# A nanobody interface on a gammaproteobacterial SCP2 domain

The surface covered by the nanobody was a helical, methionine-rich patch, bordered by a short strand, on an SCP2 domain-containing protein from Gammaproteobacteria. All structures and binding effects described here were computed, and none was measured in the laboratory.

Target sequence: MENNLDFTKDSILNRLETRVGSIDPIHGSINLIITDFANFHISDETGANHVDCNDKEADCTISVDLDIFKNIINKETTGMVAFMQGQLKVEGDMSYAMKLGELLN

Starting nanobody: QVKLEESGGGLVQAGGSLRLSCAASGRTSSIAASGWFRQTPGKERELVAAILPSGDLKHYADSVKGRFTISRDNAKSTVYLQMNSLKPEDTAVYYCAAVDGRRNARYWGPGTQVTVSS

Predicted starting complex, target first:
């Protein structure tokens, strides 16, 4: 709840870069859309995972409202729970959505 | 459209076991995740377990870890929940759920009652 001051575009970008940089290449691309807030594109096209803020086509596009995203980051729910409850919209290859969900928890 | 049908519920003594089944029919190839929710009166549905069709990635609620096992048989389009060491607090209506990622649609079965007597 009181962690909302950490939810700037730059702070989320830095956290995503740290998390994806610590794991094996995802072998594809994810476009994360946080509705009316920011876009993040995750890919390993250059040989390692990297994140940028561009809205680009991806193997999987995930759409989520900011309040649901905050709940996932604050461990008030999980990506799997949010997906099963219809709080995430996923287009494309679902295996990447599950990978992102594990990464964020 | 996907149609889900649960079976296997009933009354069981504490410490006992039940196996729930959820048969899916219709456009089952579009299912991106399947799972079980449960609901007691006056509370929201709680996700109990979930499973991906293509990779054995599984999720369990903390309250059931080590006691419940989710599995699936893709050839039969059926998802199972093996419930062991049942407790009275496991008493609920259990709903099968499936999520169609391409349509962003969630489908529910009609529910099956599980009652665990002390």
């Amino acid at each position: 709840m009181e962690n909302n001051l950490d939810f700037t575009k730059d702070s989320i970008l830095n956290r995503l870069e740290t998390r994806v940089g610590s794991i094996d290449p995802i072998h594809g691309s994810i476009n994360l859309i946080i509705t009316d807030f920011a876009n993040f594109h995750i890919s390993d096209e250059t040989g390692a995972n990297h994140v940028d803020c561009n809205d680009k086509e991806a193997d999987c596009t995930i759409s989520v409202d900011l309040d649901i995203f905050k709940n996932i980051i604050n461990k008030e729910t999980t990506g799997m729970v949010a997906f099963m409850q219809g709080q995430l919209k996923v287009e494309g290859d679902m295996s990447y959505a599950m990978k992102l969900g594990e990464l964020l928890n | 459209q996907v149609k889900l049908e649960e079976s296997g519920g009933g009354l069981v003594q504490a410490g006992g076991s039940l196996r729930l089944s959820c048969a899916a029919s219709g456009r089952t190839s579009s299912i991106a995740a399947s799972g079980w929710f449960r609901q007691t009166p006056g509370k929201e549905r709680e996700l109990v377990a979930a499973i991906l069709p293509s990779g054995d990635l599984k999720h369990y609620a903390d309250s059931v870890k080590g006691r419940f096992t989710i599995s699936r048989d893709n050839a039969k389009s059926t998802v199972y929940l093996q419930m062991n060491s049942l407790k009275p607090e496991d008493t609920a209506v259990y709903y099968c759920a499936a999520v169609d990622g391409r349509r962003n649609a969630r489908y529910w079965g009609p529910g099956t009652q599980v009652t665990v007597s002390s």

Numbering is sequential along each chain and follows no antibody scheme. The starting binder met target Phe83 with Ala32, Ala33 and Val99, and target Met84 with Phe37, Leu47, Ala50 and Val99. Binder Ala50 and His59 lay against target Met80, Leu52 and Leu57 against Met98, and Asn104 against Lys89. Binder Arg106 hydrogen-bonded to the target backbone at Met84 and Gln85. Every swap was made in the binder and compared with the current lead, initially this starting design.

## CDR1 and the target helices

The first design, Ala33Gly + Leu57Ala, was predicted to bind more strongly than the start and became the current lead. Both swaps reduced contact: CDR1 position 33 gave up its packing against target Phe83, and CDR2 position 57 left Met98 and only grazed Met80. Lost contacts do not explain a gain, although the smaller residues may have relieved crowding.

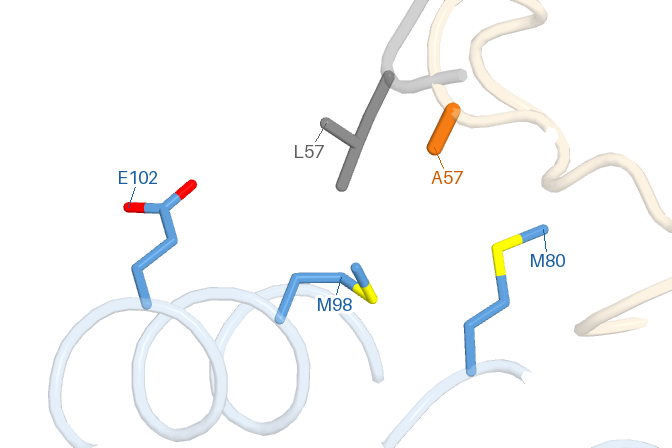
Leu57Ala near target Met80, Met98 and Glu102, with the old side chain gray, the new one orange and target residues blue. Only one of the repeated predictions is pictured each time, with dashes for its possible hydrogen bonds; the text goes by what most predictions agree on, which may be fewer bonds.

Swapping in Ala32Val + Ser34Tyr gave a far weaker predicted binder. No reliable complex emerged. In the lead, these CDR1 residues lay against target Phe83 and just within reach of Met84, respectively, so added bulk at either could have obstructed the helix.

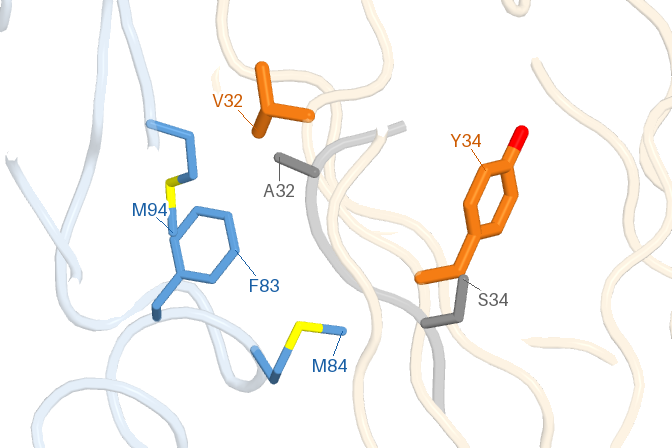
Ala32Val + Ser34Tyr beside target Phe83, Met84 and Met94.

Ser34Met + Gly101Thr was judged strongly detrimental to predicted binding. Again the binder could not be placed with confidence. Gly101, in CDR3, had only skimmed target Val90 and Glu91. The recurrence of a large side chain at 34 cast suspicion on that position, without isolating it.

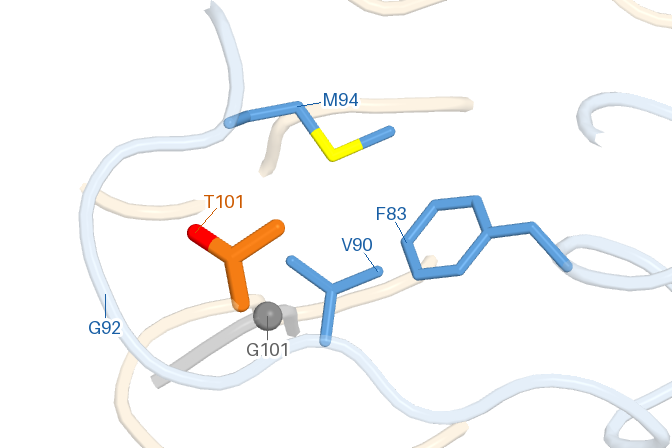
Gly101Thr, laid onto the earlier design's pose, with target Phe83, Val90, Gly92 and Met94.

With Ser34Thr + Ala57Tyr, the complex was predicted to form about as readily as before, and the lead was retained. Thr34 kept serine's marginal contact with target Met84. Tyr57 reached Ser95 and Met98, while binder Phe37 gained packing against Met84 and Gln85, and Ala50 against Met80. Position 57 could therefore accommodate a ring, but the extra contacts brought no net benefit.

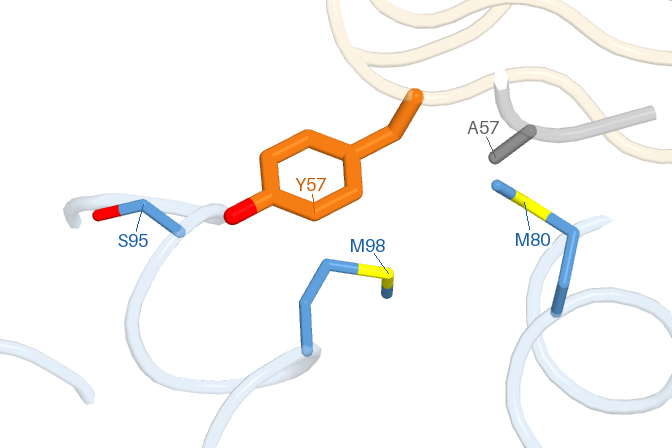
Ala57Tyr with target Met80, Ser95 and Met98.

## CDR3 and the target strand

In the calculations, Ser34Ile + Asn104Ala appeared to compromise binding. Ile34 still only brushed target Met84, and shortening CDR3 residue 104 removed its packing against Lys89. Binder Ala32 also lost Phe83, although Phe37 gained Met84. Alanine was plausibly too short to cover the strand, but isoleucine may have shared the cost.

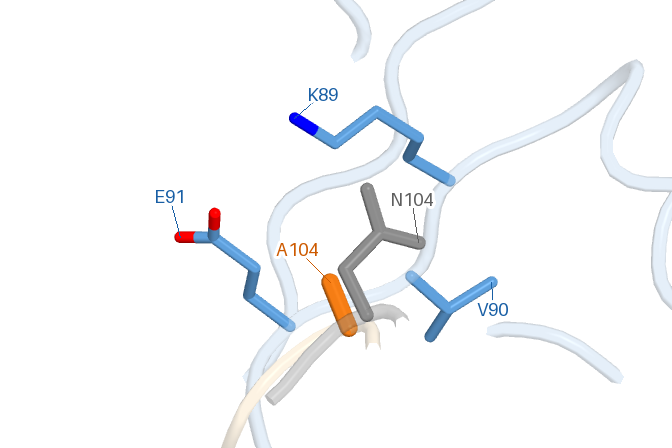
Asn104Ala beside target Lys89, Val90 and Glu91.

Under Gly101Thr + Asn104Val, predicted affinity rose sharply, and this design became the current lead. Where glycine had made only glancing contact, Thr101 nestled against target Phe83 and Val90 and hydrogen-bonded to the Gly92 backbone, both through its own main chain and, presumably, its hydroxyl. Val104 kept Lys89 and added Glu91, probably along their aliphatic stems. These gains apparently outweighed the loss of binder Ala32 from Phe83. The result also pointed to Met34 as the earlier obstacle in Ser34Met + Gly101Thr.

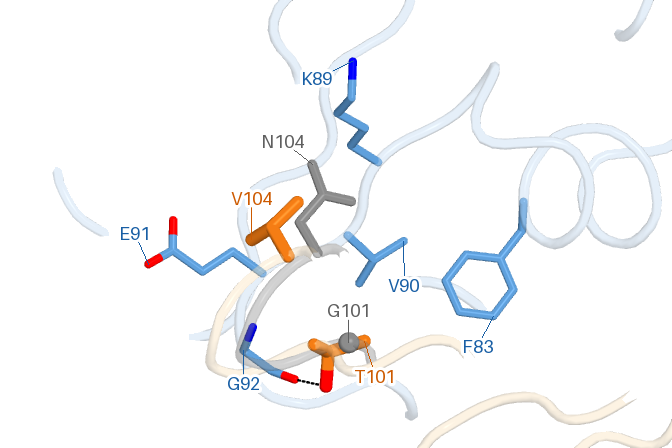
Gly101Thr + Asn104Val with target Phe83, Lys89, Val90, Glu91 and Gly92.

The Ser34Phe + Val99Leu variant was predicted to bind far less strongly than the current lead. It yielded no dependable pose. Val99, in CDR3, had fitted against target Phe83 and Met84, with Ser34 also close to Met84. Enlarging both probably overfilled this region, consistent with the results for tyrosine and methionine at 34.

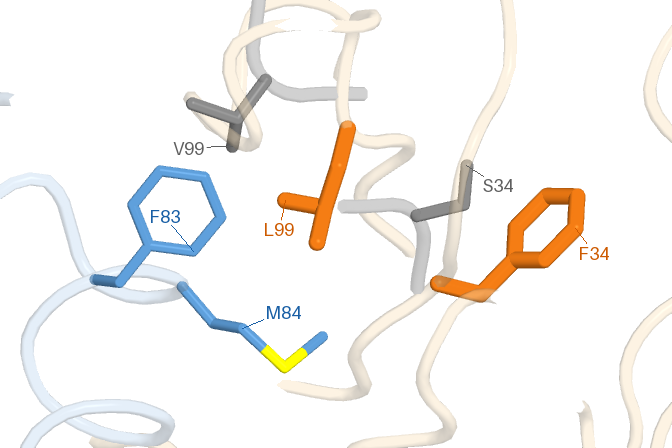
Ser34Phe + Val99Leu beside target Phe83 and Met84.

## CDR2 and the target methionines

Introducing Ile51Ser + Asp100Glu left a much weaker binder in the model. Position 51 in CDR2 lost a faint contact with target Met80, and neither acid at CDR3 position 100 engaged the target consistently. The effect seemed indirect: binder Thr101 lost its hydrogen bonds to Gly92 and Val104 left Glu91, which a new salt bridge from binder Arg102 to Glu91 did not offset. The original residues may have supported the loop conformations.

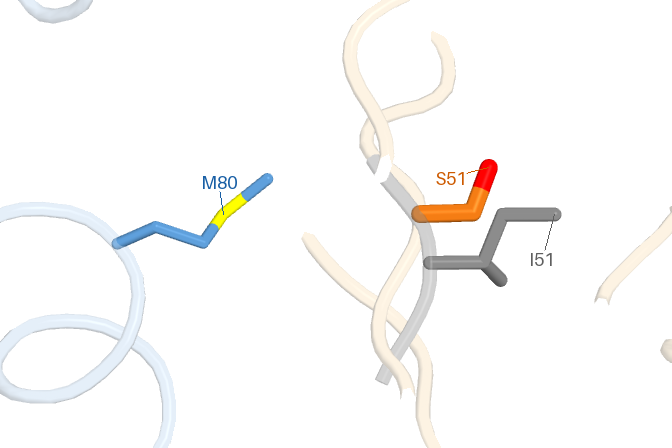
Ile51Ser near target Met80.

For Ser34Asp + Leu52Pro, the computed verdict was strongly unfavorable. Leu52 in CDR2 had bridged target Met80, Phe83 and Met98, whereas proline made no lasting contact, and Asp34 brought a charge close to Met80 and Met84. The binder settled in a different position, with Val104 and Arg106 reaching Phe83 but Leu47 and Ala50 leaving Met84. Either the lost hydrophobic bridge or the poorly accommodated acid could have been responsible.

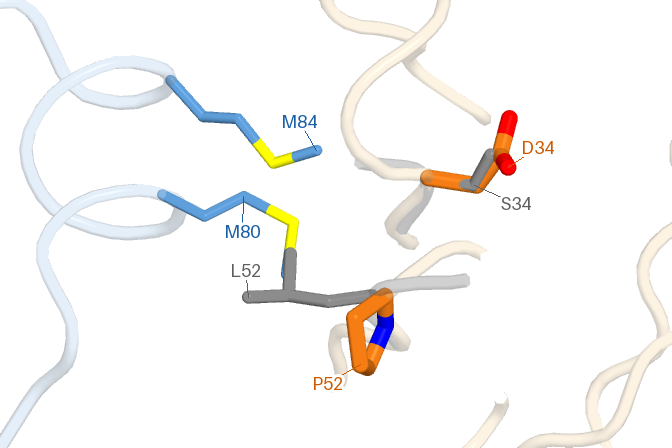
Ser34Asp + Leu52Pro, with the old binder laid onto the new pose, near target Met80 and Met84.

With Ser54Leu + Gly55Asn, the modelled complex formed more readily, and the pair was carried forward in a new lead. Neither original CDR2 residue had held a contact with the target. Leu54 now lay across target Met94, Ser95 and Met98, Asn55 rested on Met98, and binder Ala32 regained Phe83. Leucine suits flexible, nonpolar methionine side chains, so wider coverage of this helix was a likely reason for the gain.

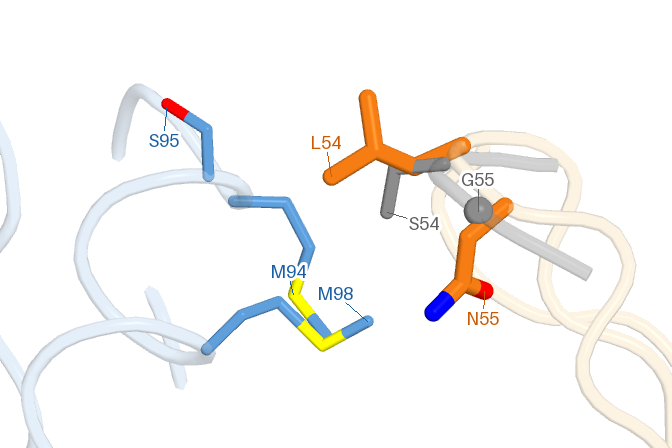
Ser54Leu + Gly55Asn with target Met94, Ser95 and Met98.

According to the predictions, Leu52Pro + Leu54Ser severely impaired binding. No credible complex was obtained. The swaps removed the leucines that together covered target Met80, Phe83, Met94, Ser95 and Met98. Because earlier leads had tolerated Ser54, proline was the likelier cause of the collapse, perhaps also through its constraint on the backbone.

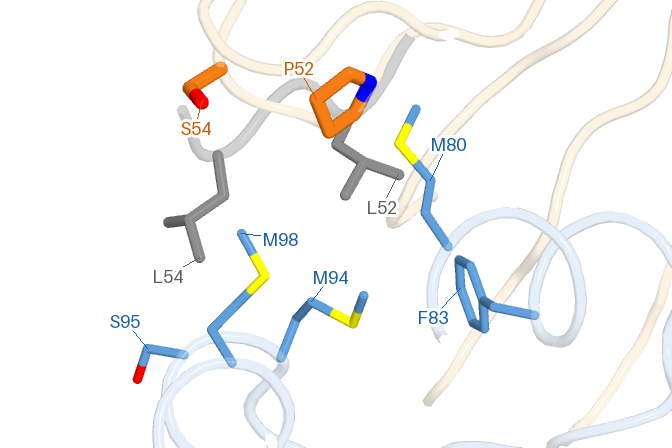
Leu52Pro + Leu54Ser, laid onto the earlier design's pose, with target Met80, Phe83, Met94, Ser95 and Met98.

## CDR3 and the surface from Phe83 to Gly92

Under Thr101Ser + Arg106Leu, expected affinity fell steeply. Ser101 lost threonine's packing and its hydrogen bonds to target Gly92, and binder Val104 slipped off Glu91. At the end of CDR3, Leu106 could not reproduce arginine's side-chain hydrogen bonding to the backbone of target Met84 and Gln85. The loop thus appeared to lose its polar anchors on both sides.

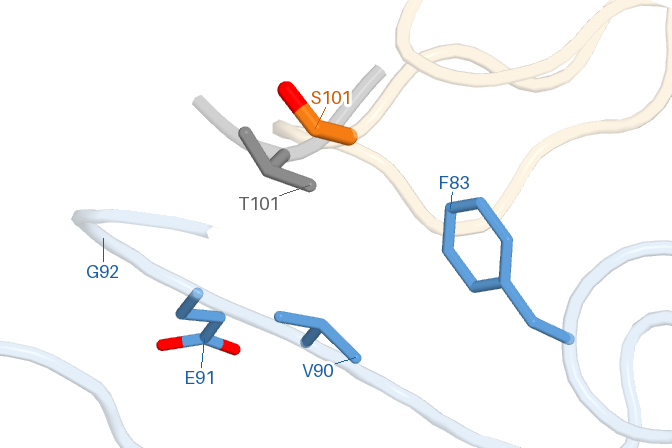
Thr101Ser with target Phe83, Val90, Glu91 and Gly92.

The Asn55Thr + Thr101Ser variant was predicted to bind less strongly than the current lead. With Arg106 present, Ser101 preserved the hydrogen bonds to target Gly92 and the contact with Val90, but did not reach Phe83, suggesting a role for threonine's methyl group. In CDR2, Thr55 scarcely met Met98, and binder Leu54 lost that residue too. The cost could not be divided between the two sites.

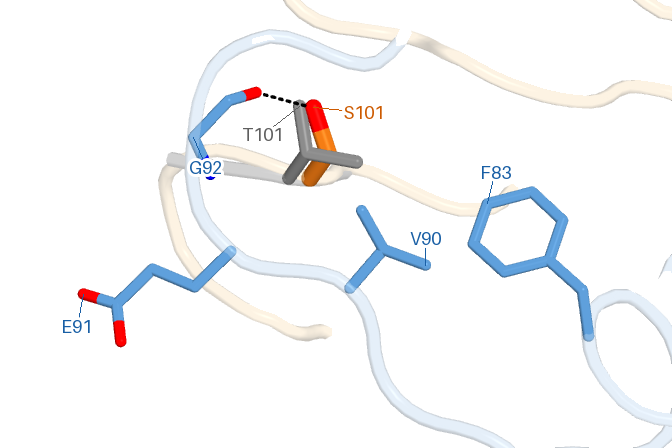
Thr101Ser in the design that also carried Asn55Thr, beside target Phe83, Val90, Glu91 and Gly92.

Swapping in Val99Lys + Val104Leu weakened predicted binding greatly. Lys99 still contacted target Phe83 and Met84, but placed a charged side chain at a nonpolar site. Leu104 retained Lys89 and lost Glu91. Binder Thr101 also lost its main-chain hydrogen bond to Gly92, while Ala32 left Met94 and Leu47 left Met84, as though the longer side chains had loosened the whole fit.

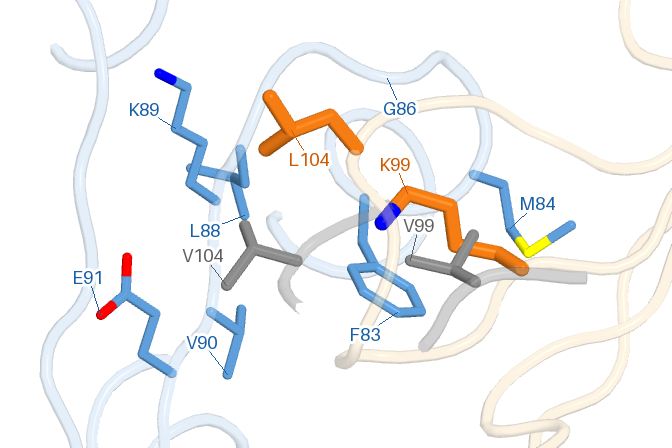
Val99Lys + Val104Leu with target Phe83, Met84, Gly86, Leu88, Lys89, Val90 and Glu91.

## The center and margins of the interface

Ser29Asp + Gly33Ala was rated detrimental to computed binding. CDR1 position 29 made no sustained target contact as either residue. The restored Ala33 leaned on target Phe83 and binder Phe37 gained Met84, but Leu52 lost Phe83. A methyl group at 33 may have competed with a more useful contact, in line with the first design, although an effect of Asp29 was not excluded.

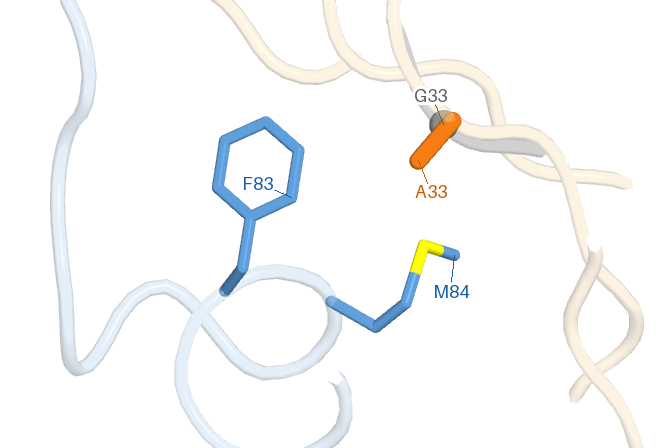
Gly33Ala beside target Phe83 and Met84.

With Gly33Ile + Ala50Leu, the complex was expected to form far less readily. Ile33 met target Met98, away from glycine's place beside Phe83 and Met84, and Leu50 in CDR2 exchanged Met84 for Met80. The binder was displaced, with Ala32 losing Phe83 and Met94 and Leu47 losing Met84, despite new contacts elsewhere. Hydrophobic character evidently did not compensate for excess volume at the center.

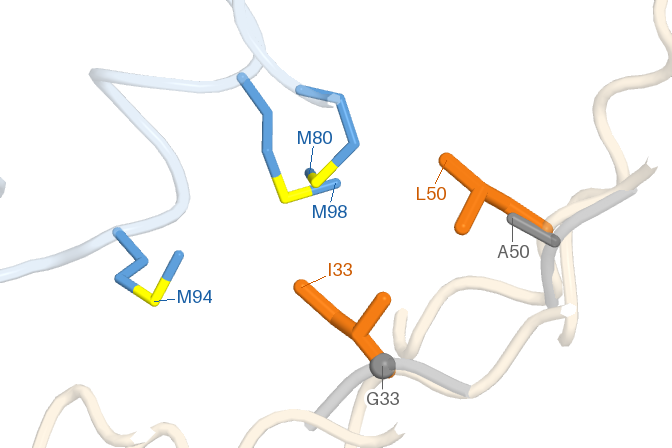
Gly33Ile + Ala50Leu, with the old binder laid onto the new pose, near target Met80, Met94 and Met98.

In the model, Ile51Glu + Thr101Ala appeared to reduce binding. Glu51 remained at the fringe of target Met80, as isoleucine had. Ala101 lost the packing against Phe83 and Val90 and the hydrogen bonds to Gly92. That loss offered the simplest explanation, though the charge at 51 may have contributed.

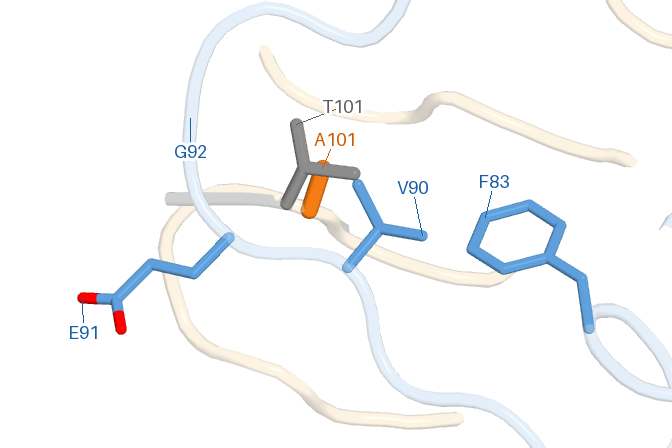
Thr101Ala with target Phe83, Val90, Glu91 and Gly92.

Under Gly33Asn + Arg106Ser, predicted affinity dropped markedly. The binder found no well-supported placement. Asparagine added polar bulk beside target Phe83 and Met84, and serine was probably too short to reach the Met84 and Gln85 backbone that arginine had bound. Each swap was a plausible cause.

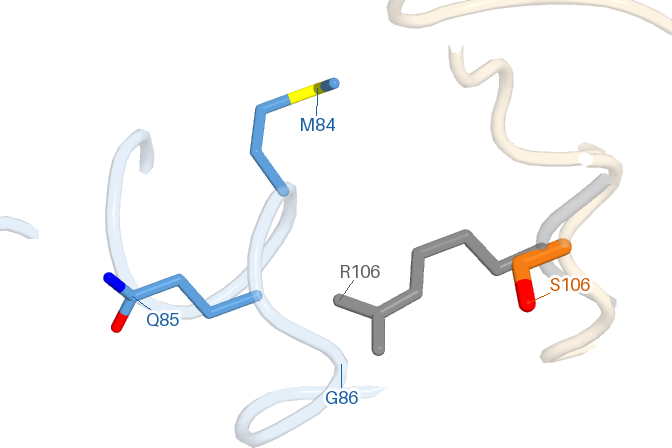
Arg106Ser, laid onto the earlier design's pose, with target Met84, Gln85 and Gly86.

## The resulting interface

The best design overall carried Ala33Gly + Ser54Leu + Gly55Asn + Leu57Ala + Gly101Thr + Asn104Val. It was predicted to bind far better than the start, and its interface was modelled with confidence.

Final nanobody: QVKLEESGGGLVQAGGSLRLSCAASGRTSSIAGSGWFRQTPGKERELVAAILPLNDAKHYADSVKGRFTISRDNAKSTVYLQMNSLKPEDTAVYYCAAVDTRRVARYWGPGTQVTVSS

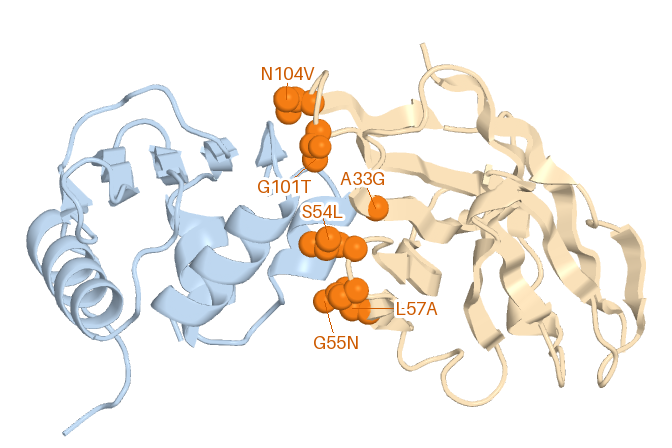
The whole final complex, with the target pale blue, the binder pale orange and side chains that differ from the start as orange spheres.

Because swaps were made in pairs, individual preferences remain inferences. The predictions favored a compact center over target Phe83 and Met84, with binder Ala32, Gly33, Ala50 and Val99, and serine or threonine at 34. Around it, they favored leucines at 52 and 54 covering the target methionines, supported by Asn55, with Phe37, Leu47 and His59 along the helix from Met80 to Gln85. In CDR3, they favored threonine at 101 for combined packing and hydrogen bonding to target Gly92, valine at 104 against Lys89 and Glu91, and arginine at 106 for the backbone of Met84 and Gln85.

The predictions disfavored designs with bulk at 33, 34 or 50, longer side chains at 99, charge near Phe83 and Met84, proline at 52, replacement of Ile51, or loss of Thr101 or Arg106. This target appeared to want small residues at the center, nonpolar reach toward its methionines, and hydrogen bonds to its exposed backbone.